The target is a HicA family addiction module toxin from Bacillota.

Target sequence: MASWKDFRKFLLNDGWIFVRHGSRDDIYEKELPNGEILRTRVSKSSGEIGKGLFSQILKKDLGGITKEEFNKTLKKKKK

Starting minibinder sequence: MSADEILRALDGEFAGLSPTLRRLAKRLAKINIERAGPGVSMRESRQIARDAVSYMEAMAREMGEAEFASLARTSVRNHDANS

Modelled complex:
Amino acid sequence: MASWKDFRKFLLNDGWIFVRHGSRDDIYEKELPNGEILRTRVSKSSGEIGKGLFSQILKKDLGGITKEEFNKTLKKKKK
Amino acid sequence: MSADEILRALDGEFAGLSPTLRRLAKRLAKINIERAGPGVSMRESRQIARDAVSYMEAMAREMGEAEFASLARTSVRNHDANS
């Protein structure tokens, strides 16, 4: 199970840029080489991300990556 | 006003950060001011700067300054390469 802390670490490792604070979340964006802008939200609370929500984040916000791909990126630093 | 001129006017917003975090916060704020476009107001720009500062403080508290700065430099470097 991924935590919100892990998700923030993933975003930094994956080249996302913090944009602004929302009321309950922080907003991140990533510009792809083709000019497309991905956006996702990270809860300010601590703890684990619910399974259903995590699946939606992977599918809708992160381009459909698998949990394995997420964990792999989370565990590495940019070389 | 250019993003650099705006940030110069807002320099005081960053004064509470360490030198390392201040540099990162200004780069982050520059990115976001530029994305807001040439019509960005000083009010909006000040909020962008304040959000960047608050974010740096929160992340340094959560991860430690050294680890966060390393990750943040990588993130900004990747953004610059794709711009």

All structures and binding effects described here are computed, not measured.

Round 1 applies D51W and E67Y to the starting binder, the first incumbent. D51, in helix 3, lies against target F18 and H21 and has a backbone hydrogen bond to H21, while E67, in helix 4, forms a salt bridge with target K9. The pair makes predicted binding much weaker, and the incumbent stays. The variant cannot be placed reliably on the target. Crowding by tryptophan or loss of the salt bridge could be responsible.

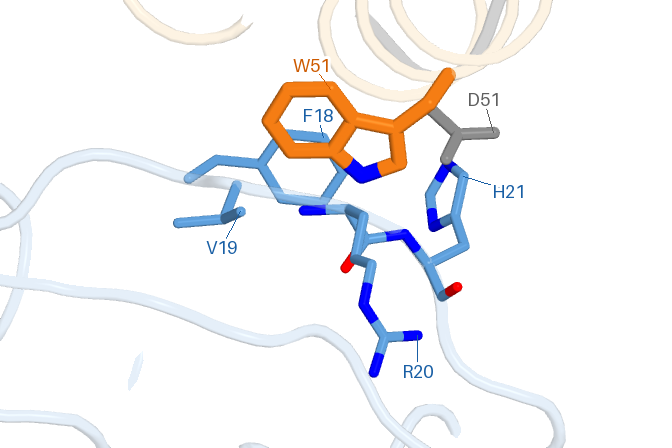
D51W, overlaid on the incumbent's pose near target F18, V19, R20 and H21, with the old side chain gray, the new one orange and target residues blue. Dashes in these pictures mark polar contacts in a single prediction; the text goes by what most predictions agree on, which may be fewer bonds.

Round 2 tests S75A in helix 4, where the serine touches target L12 and hydrogen bonds to the backbone of W16. With this swap, predicted binding goes up, and the variant becomes the incumbent. Alanine gives up the hydrogen bond and rests against target L12 and G15. A small nonpolar side chain that favors helix formation may be worth more here than the hydroxyl.

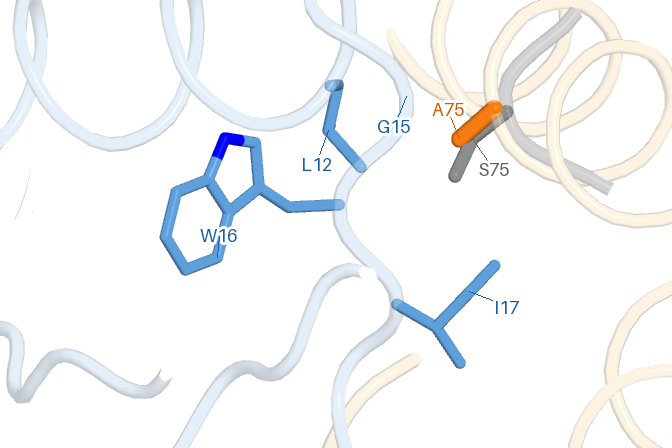
S75A beside target L12, G15, W16 and I17.

Round 3 tests E62L in helix 3. The glutamate lies against target K5 and forms a salt bridge with R8. For this variant, binding is predicted to improve, and the swap is carried forward. Leucine keeps the K5 contact without the salt bridge, and binder L71 regains a contact with target K9 seen in the starting design. The hydrocarbon stretch of a lysine side chain is a plausible partner for leucine, despite the charge at its tip.

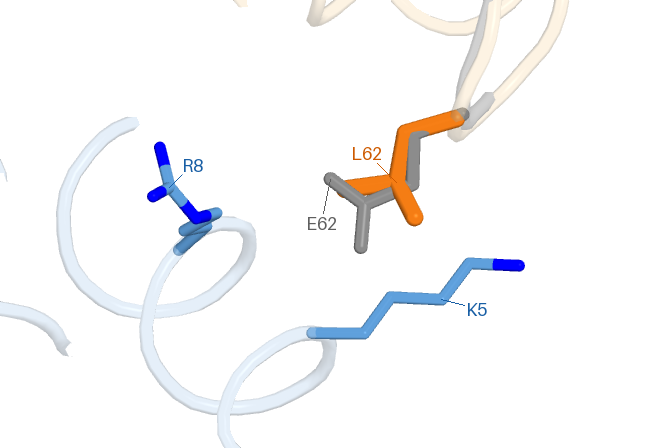
E62L with target K5 and R8.

Round 4 tests Y55Q in helix 3, where the tyrosine packs against target F18 and Y28 and hydrogen bonds to Y28. Set against the incumbent, the variant is far inferior in predicted binding and is dropped. No dependable bound arrangement emerges. Glutamine can form hydrogen bonds, but it probably cannot replace a broad ring against these aromatic residues.

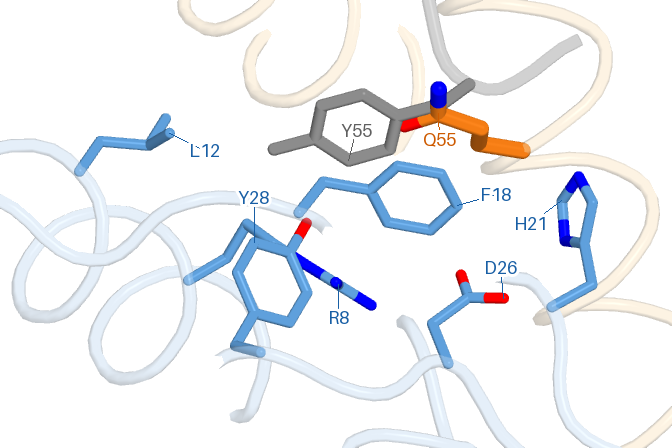
Y55Q among target R8, L12, F18, H21, D26 and Y28.

Round 5 tests A75W, replacing the helix 4 alanine that touches target L12. The swap makes predicted binding weaker, so alanine stays. Tryptophan contacts target L12 and G15 and hydrogen bonds to the W16 backbone, but binder N32 loses contact with target V19, and binder N78 with target G15. The large ring may hold other parts of the binder away. Serine and tryptophan both make the W16 hydrogen bond, yet both trail alanine.

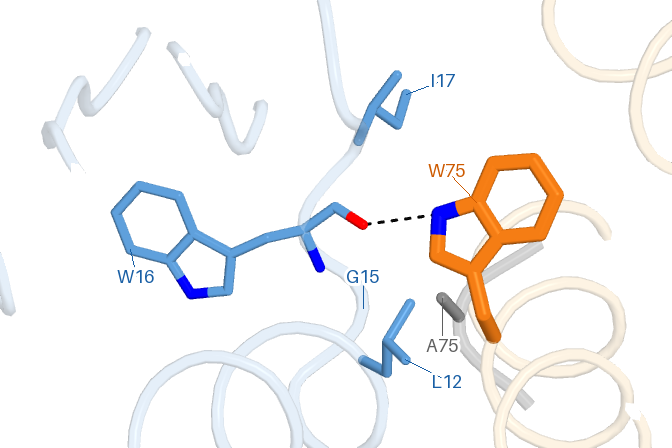
A75W beside target L12, G15, W16 and I17.

Round 6 tests F68Y in helix 4, where the phenylalanine rests on target L12. With this swap, predicted binding stays about level, and the incumbent is retained. Tyrosine keeps the L12 contact, and binder L28 picks up target I17. The shared ring seems to do the work, with the hydroxyl tolerated but adding little.

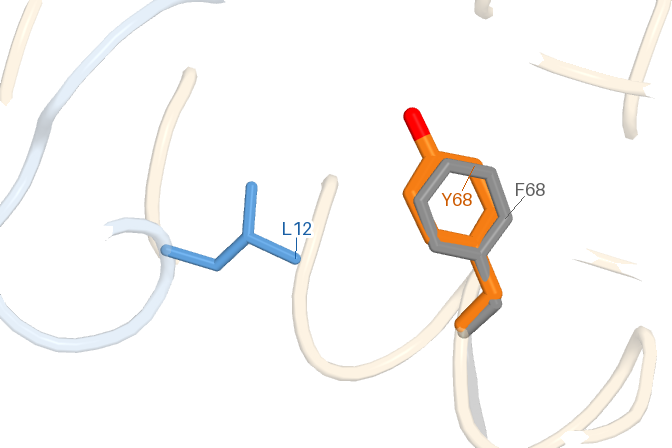
F68Y next to target L12.

Round 7 tests M63Y in helix 3, where the methionine lies against target K9. For this variant, computed binding deteriorates sharply, and methionine stays. Tyrosine packs against target K5 and K9 and hydrogen bonds to the backbone of each, so the contacts do not explain the loss. A rigid ring may be harder to accommodate than a flexible chain.

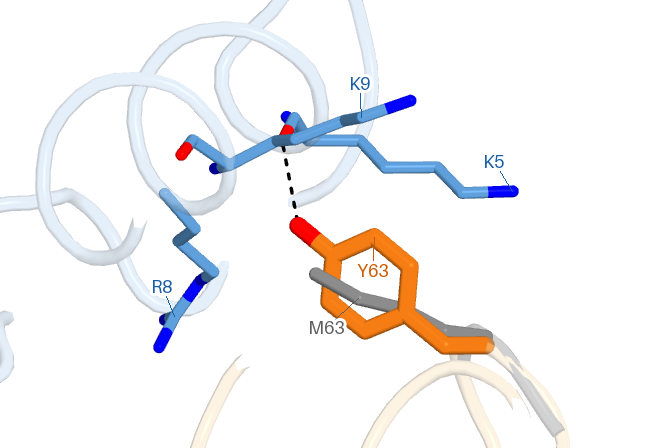
M63Y with target K5, R8 and K9.

Round 8 tests L62R, replacing the helix 3 leucine that touches target K5. Compared with the incumbent, the variant's predicted binding is far inferior, and leucine stays. Arginine forms a salt bridge with target D26, but it also lies against target R8, bringing positive charges close together. Repulsion probably outweighs the new ion pair. Glutamate and arginine each find a salt bridge from this position, and neither matches neutral leucine.

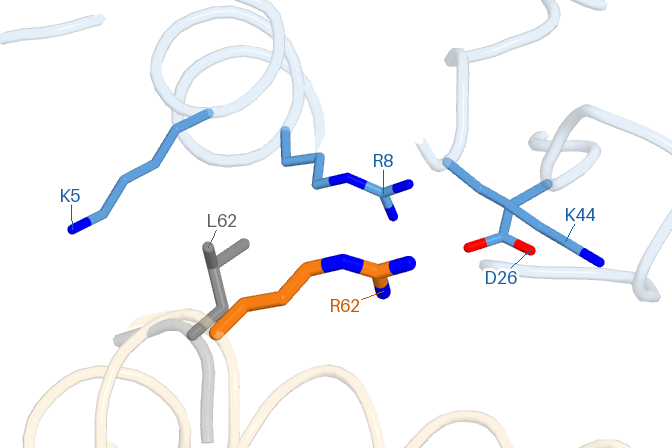
L62R among target K5, R8, D26 and K44.

Round 9 combines S54T and V76I. S54, in helix 3, touches and hydrogen bonds to target H21, while V76, in helix 4, only grazes target I17. Together the swaps make predicted binding stronger, and both enter the incumbent. Threonine keeps the hydrogen bond but not the packing, isoleucine still only grazes I17, and binder N32 loses contact with target V19. These contacts offer no clear reason for the gain, and neither swap can be credited alone.

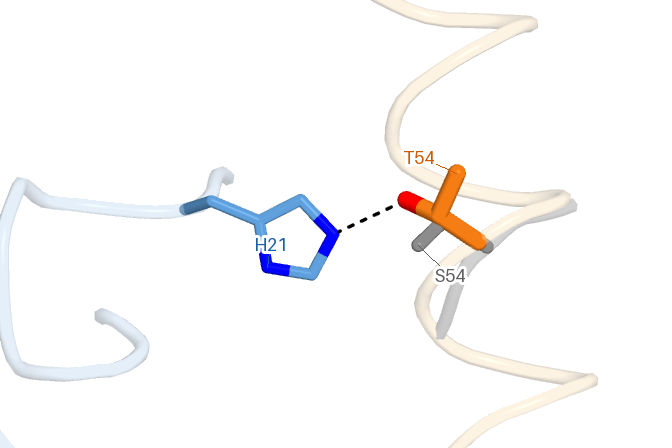
S54T next to target H21.

Round 10 tests R35E in helix 2, where the arginine forms a salt bridge with target E29. With this charge reversal, predicted binding goes down steeply, and arginine stays. The variant has no well-defined position on the target. The likely cause is that an attraction to E29 becomes a repulsion, with target E31 adding negative charge nearby.

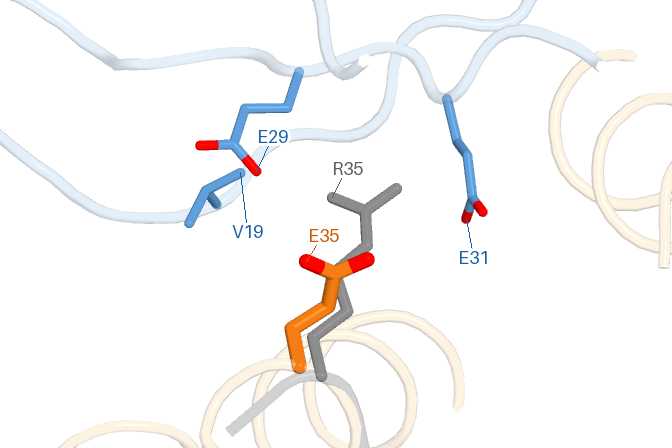
R35E, overlaid on the incumbent's pose, with target V19, E29 and E31.

Round 11 combines L71F and N78Y in helix 4. L71 packs against target K9 and L12, and N78 against target G15. For this variant, binding is expected to deteriorate severely, and neither swap is kept. The modelled complex is too uncertain to give contacts. Both swaps add aromatic bulk where the helix already meets the target, so either could prevent a close fit.

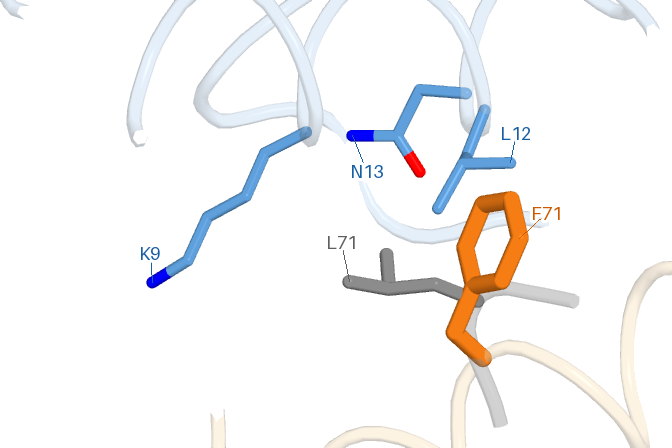
L71F, overlaid on the incumbent's pose, with target K9, L12 and N13.

Round 12 combines Y55D and L62H in helix 3. Y55 engages target F18 and Y28, and L62 touches target K5. Set against the incumbent, the variant is far inferior in predicted binding and is discarded. It finds no trustworthy docking arrangement. Aspartate offers a short, charged group to an aromatic surface, a plausible cause given round 4, although the histidine may also contribute.

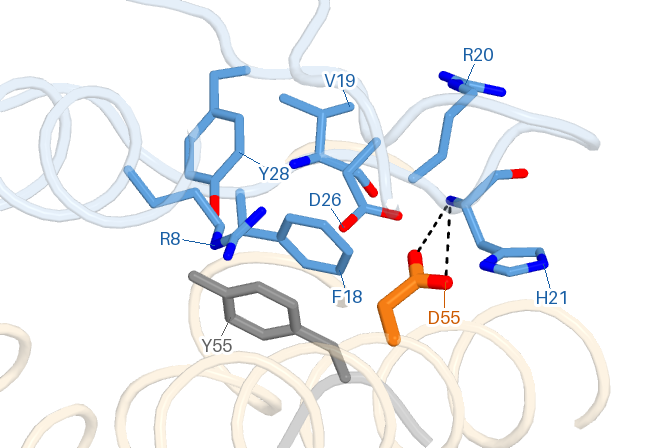
Y55D among target R8, F18, V19, R20, H21, D26 and Y28.

Round 13 tests Y55R, exchanging the same tyrosine, with its packing against target F18 and Y28 and its hydrogen bond to Y28. The swap makes predicted binding much weaker, and tyrosine stays. Again the binder's placement is unresolved. Arginine's length and flat tip apparently cannot stand in for the ring, and its charge may be unwelcome near target R8.

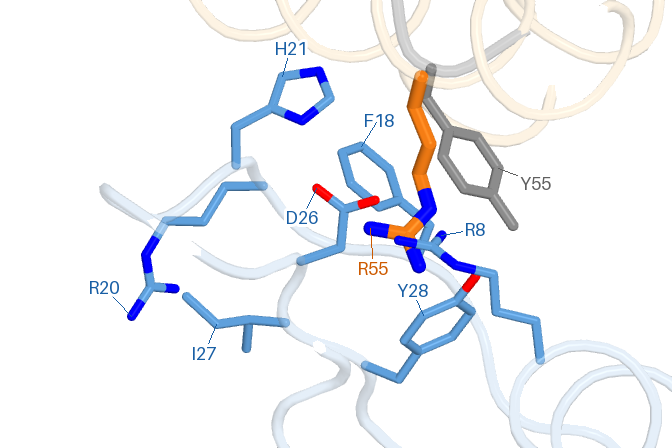
Y55R, overlaid on the incumbent's pose, with target R8, F18, R20, H21, D26, I27 and Y28.

Round 14 tests L28A in helix 2, where the leucine rests on target F18. With this swap, predicted binding falls a long way, and leucine stays. Alanine makes no consistent contact with the target. Binder D51 and T54 lose their hydrogen bonds to target H21, although T54 now packs against H21 and binder N32 against target V19. Changes reaching into helix 3 suggest that the leucine helps seat the whole binder.

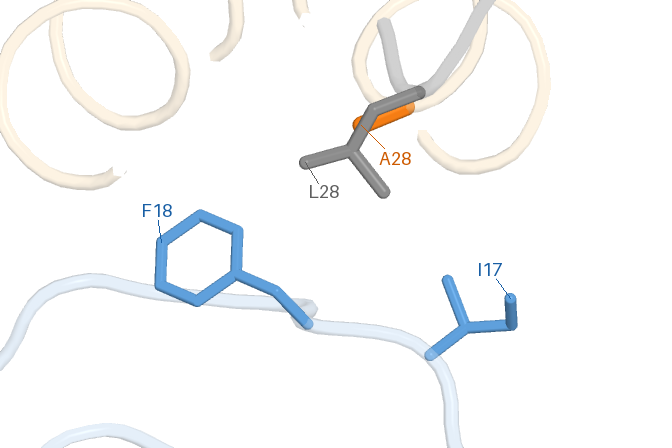
L28A beside target I17 and F18.

Round 15 tests L28P at the same contact with target F18. For this variant, modelled binding deteriorates greatly, and the incumbent holds. Proline only brushes target I17 and F18, and binder T54 loses its hydrogen bond to target H21. Binder N32 gains packing with target V19 and a hydrogen bond to its backbone, and binder R35 gains a salt bridge with target E31, but these do not compensate. Like alanine, proline probably lacks the reach to cover F18, and it may also distort helix 2.

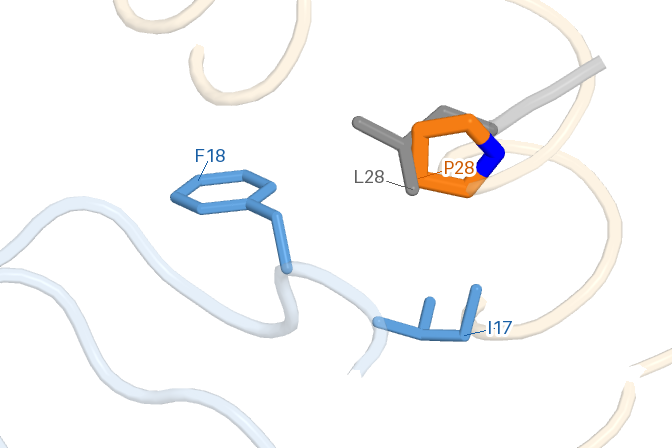
L28P beside target I17 and F18.

Round 16 combines M59L and E67M. M59, in helix 3, lies against target R8, and E67, in helix 4, pairs with the charge of target K9. Compared with the incumbent, the variant's predicted binding is far inferior, and both swaps are dropped. No reliable complex is obtained. Rounds 1 and 16 both remove E67, which hints that its salt bridge matters, but neither isolates it, and branched leucine may also fit poorly against R8.

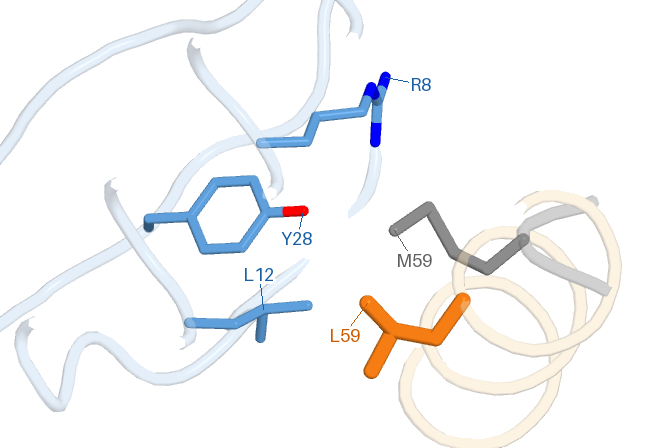
M59L, overlaid on the incumbent's pose, with target R8, L12 and Y28.

Round 17 tests I76A in helix 4, where the isoleucine makes only glancing contact with target I17. The swap makes predicted binding much weaker, and isoleucine stays. The variant cannot be positioned with confidence, which so marginal a contact does not explain. A larger side chain, whether valine or isoleucine, may support the binder's own helix packing.

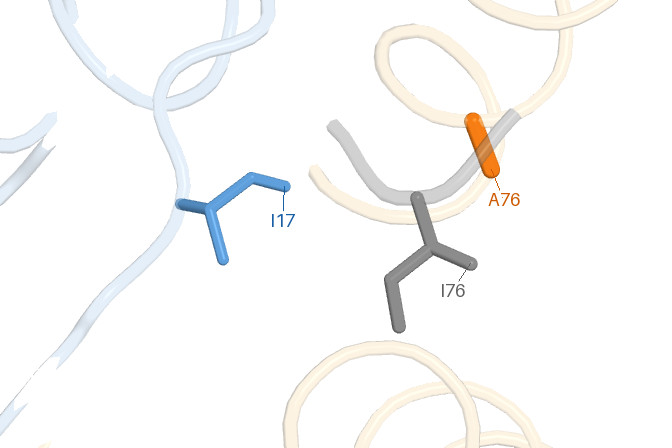
I76A next to target I17.

The best design overall is the incumbent from round 9, carrying S54T, E62L, S75A and V76I. Its predicted binding is far better than that of the starting binder, and its interface is modelled with confidence.

Final sequence: MSADEILRALDGEFAGLSPTLRRLAKRLAKINIERAGPGVSMRESRQIARDAVTYMEAMARLMGEAEFASLARTAIRNHDANS

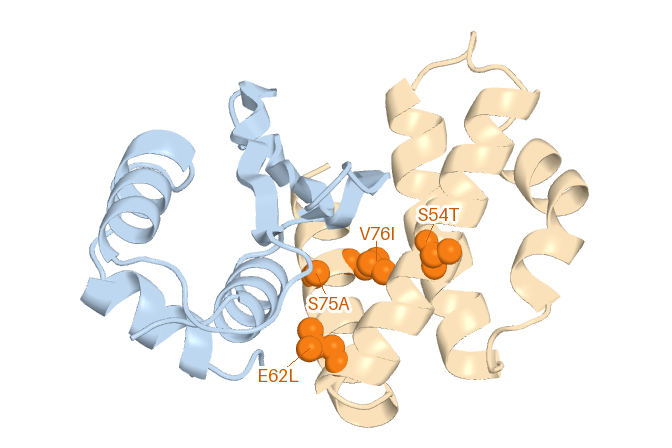
The whole final complex, with the target pale blue, the binder pale orange and the side chains that differ from the start as orange spheres.

The predictions favor a binder that covers the nonpolar side chains on the target's strands. Binder Y55 supplies an aromatic ring for target F18 and Y28, and L28 supplies a hydrophobic side chain long enough to reach F18. Around them, the favored design has a positive residue at 35 facing target E29, with D51 and a small hydroxyl-bearing residue at 54 hydrogen bonding to target H21. Binder I31 and H79 cover target I17, and binder N32 hydrogen bonds to the F18 backbone, though these positions are untested.

Along the target's helix, the predictions favor leucine at binder position 62 against K5, methionine at 63 against K9, and alanine at 75 and either phenylalanine or tyrosine at 68 against L12. Position 76 favors a branched hydrophobic residue despite hardly meeting the target. Binder D51, M59, E67, L71 and N78 are reasonable to retain, with the caution that they are changed only in pairs.

The changes to avoid, by these predictions, are replacing the ring at 55 with a polar or charged group, shortening 28, cutting 76 to alanine, placing like charges together at 35 or 62, and adding large rings at 63 or 75. On this surface, a well-fitting nonpolar side chain is often favored over one that adds a hydrogen bond or salt bridge.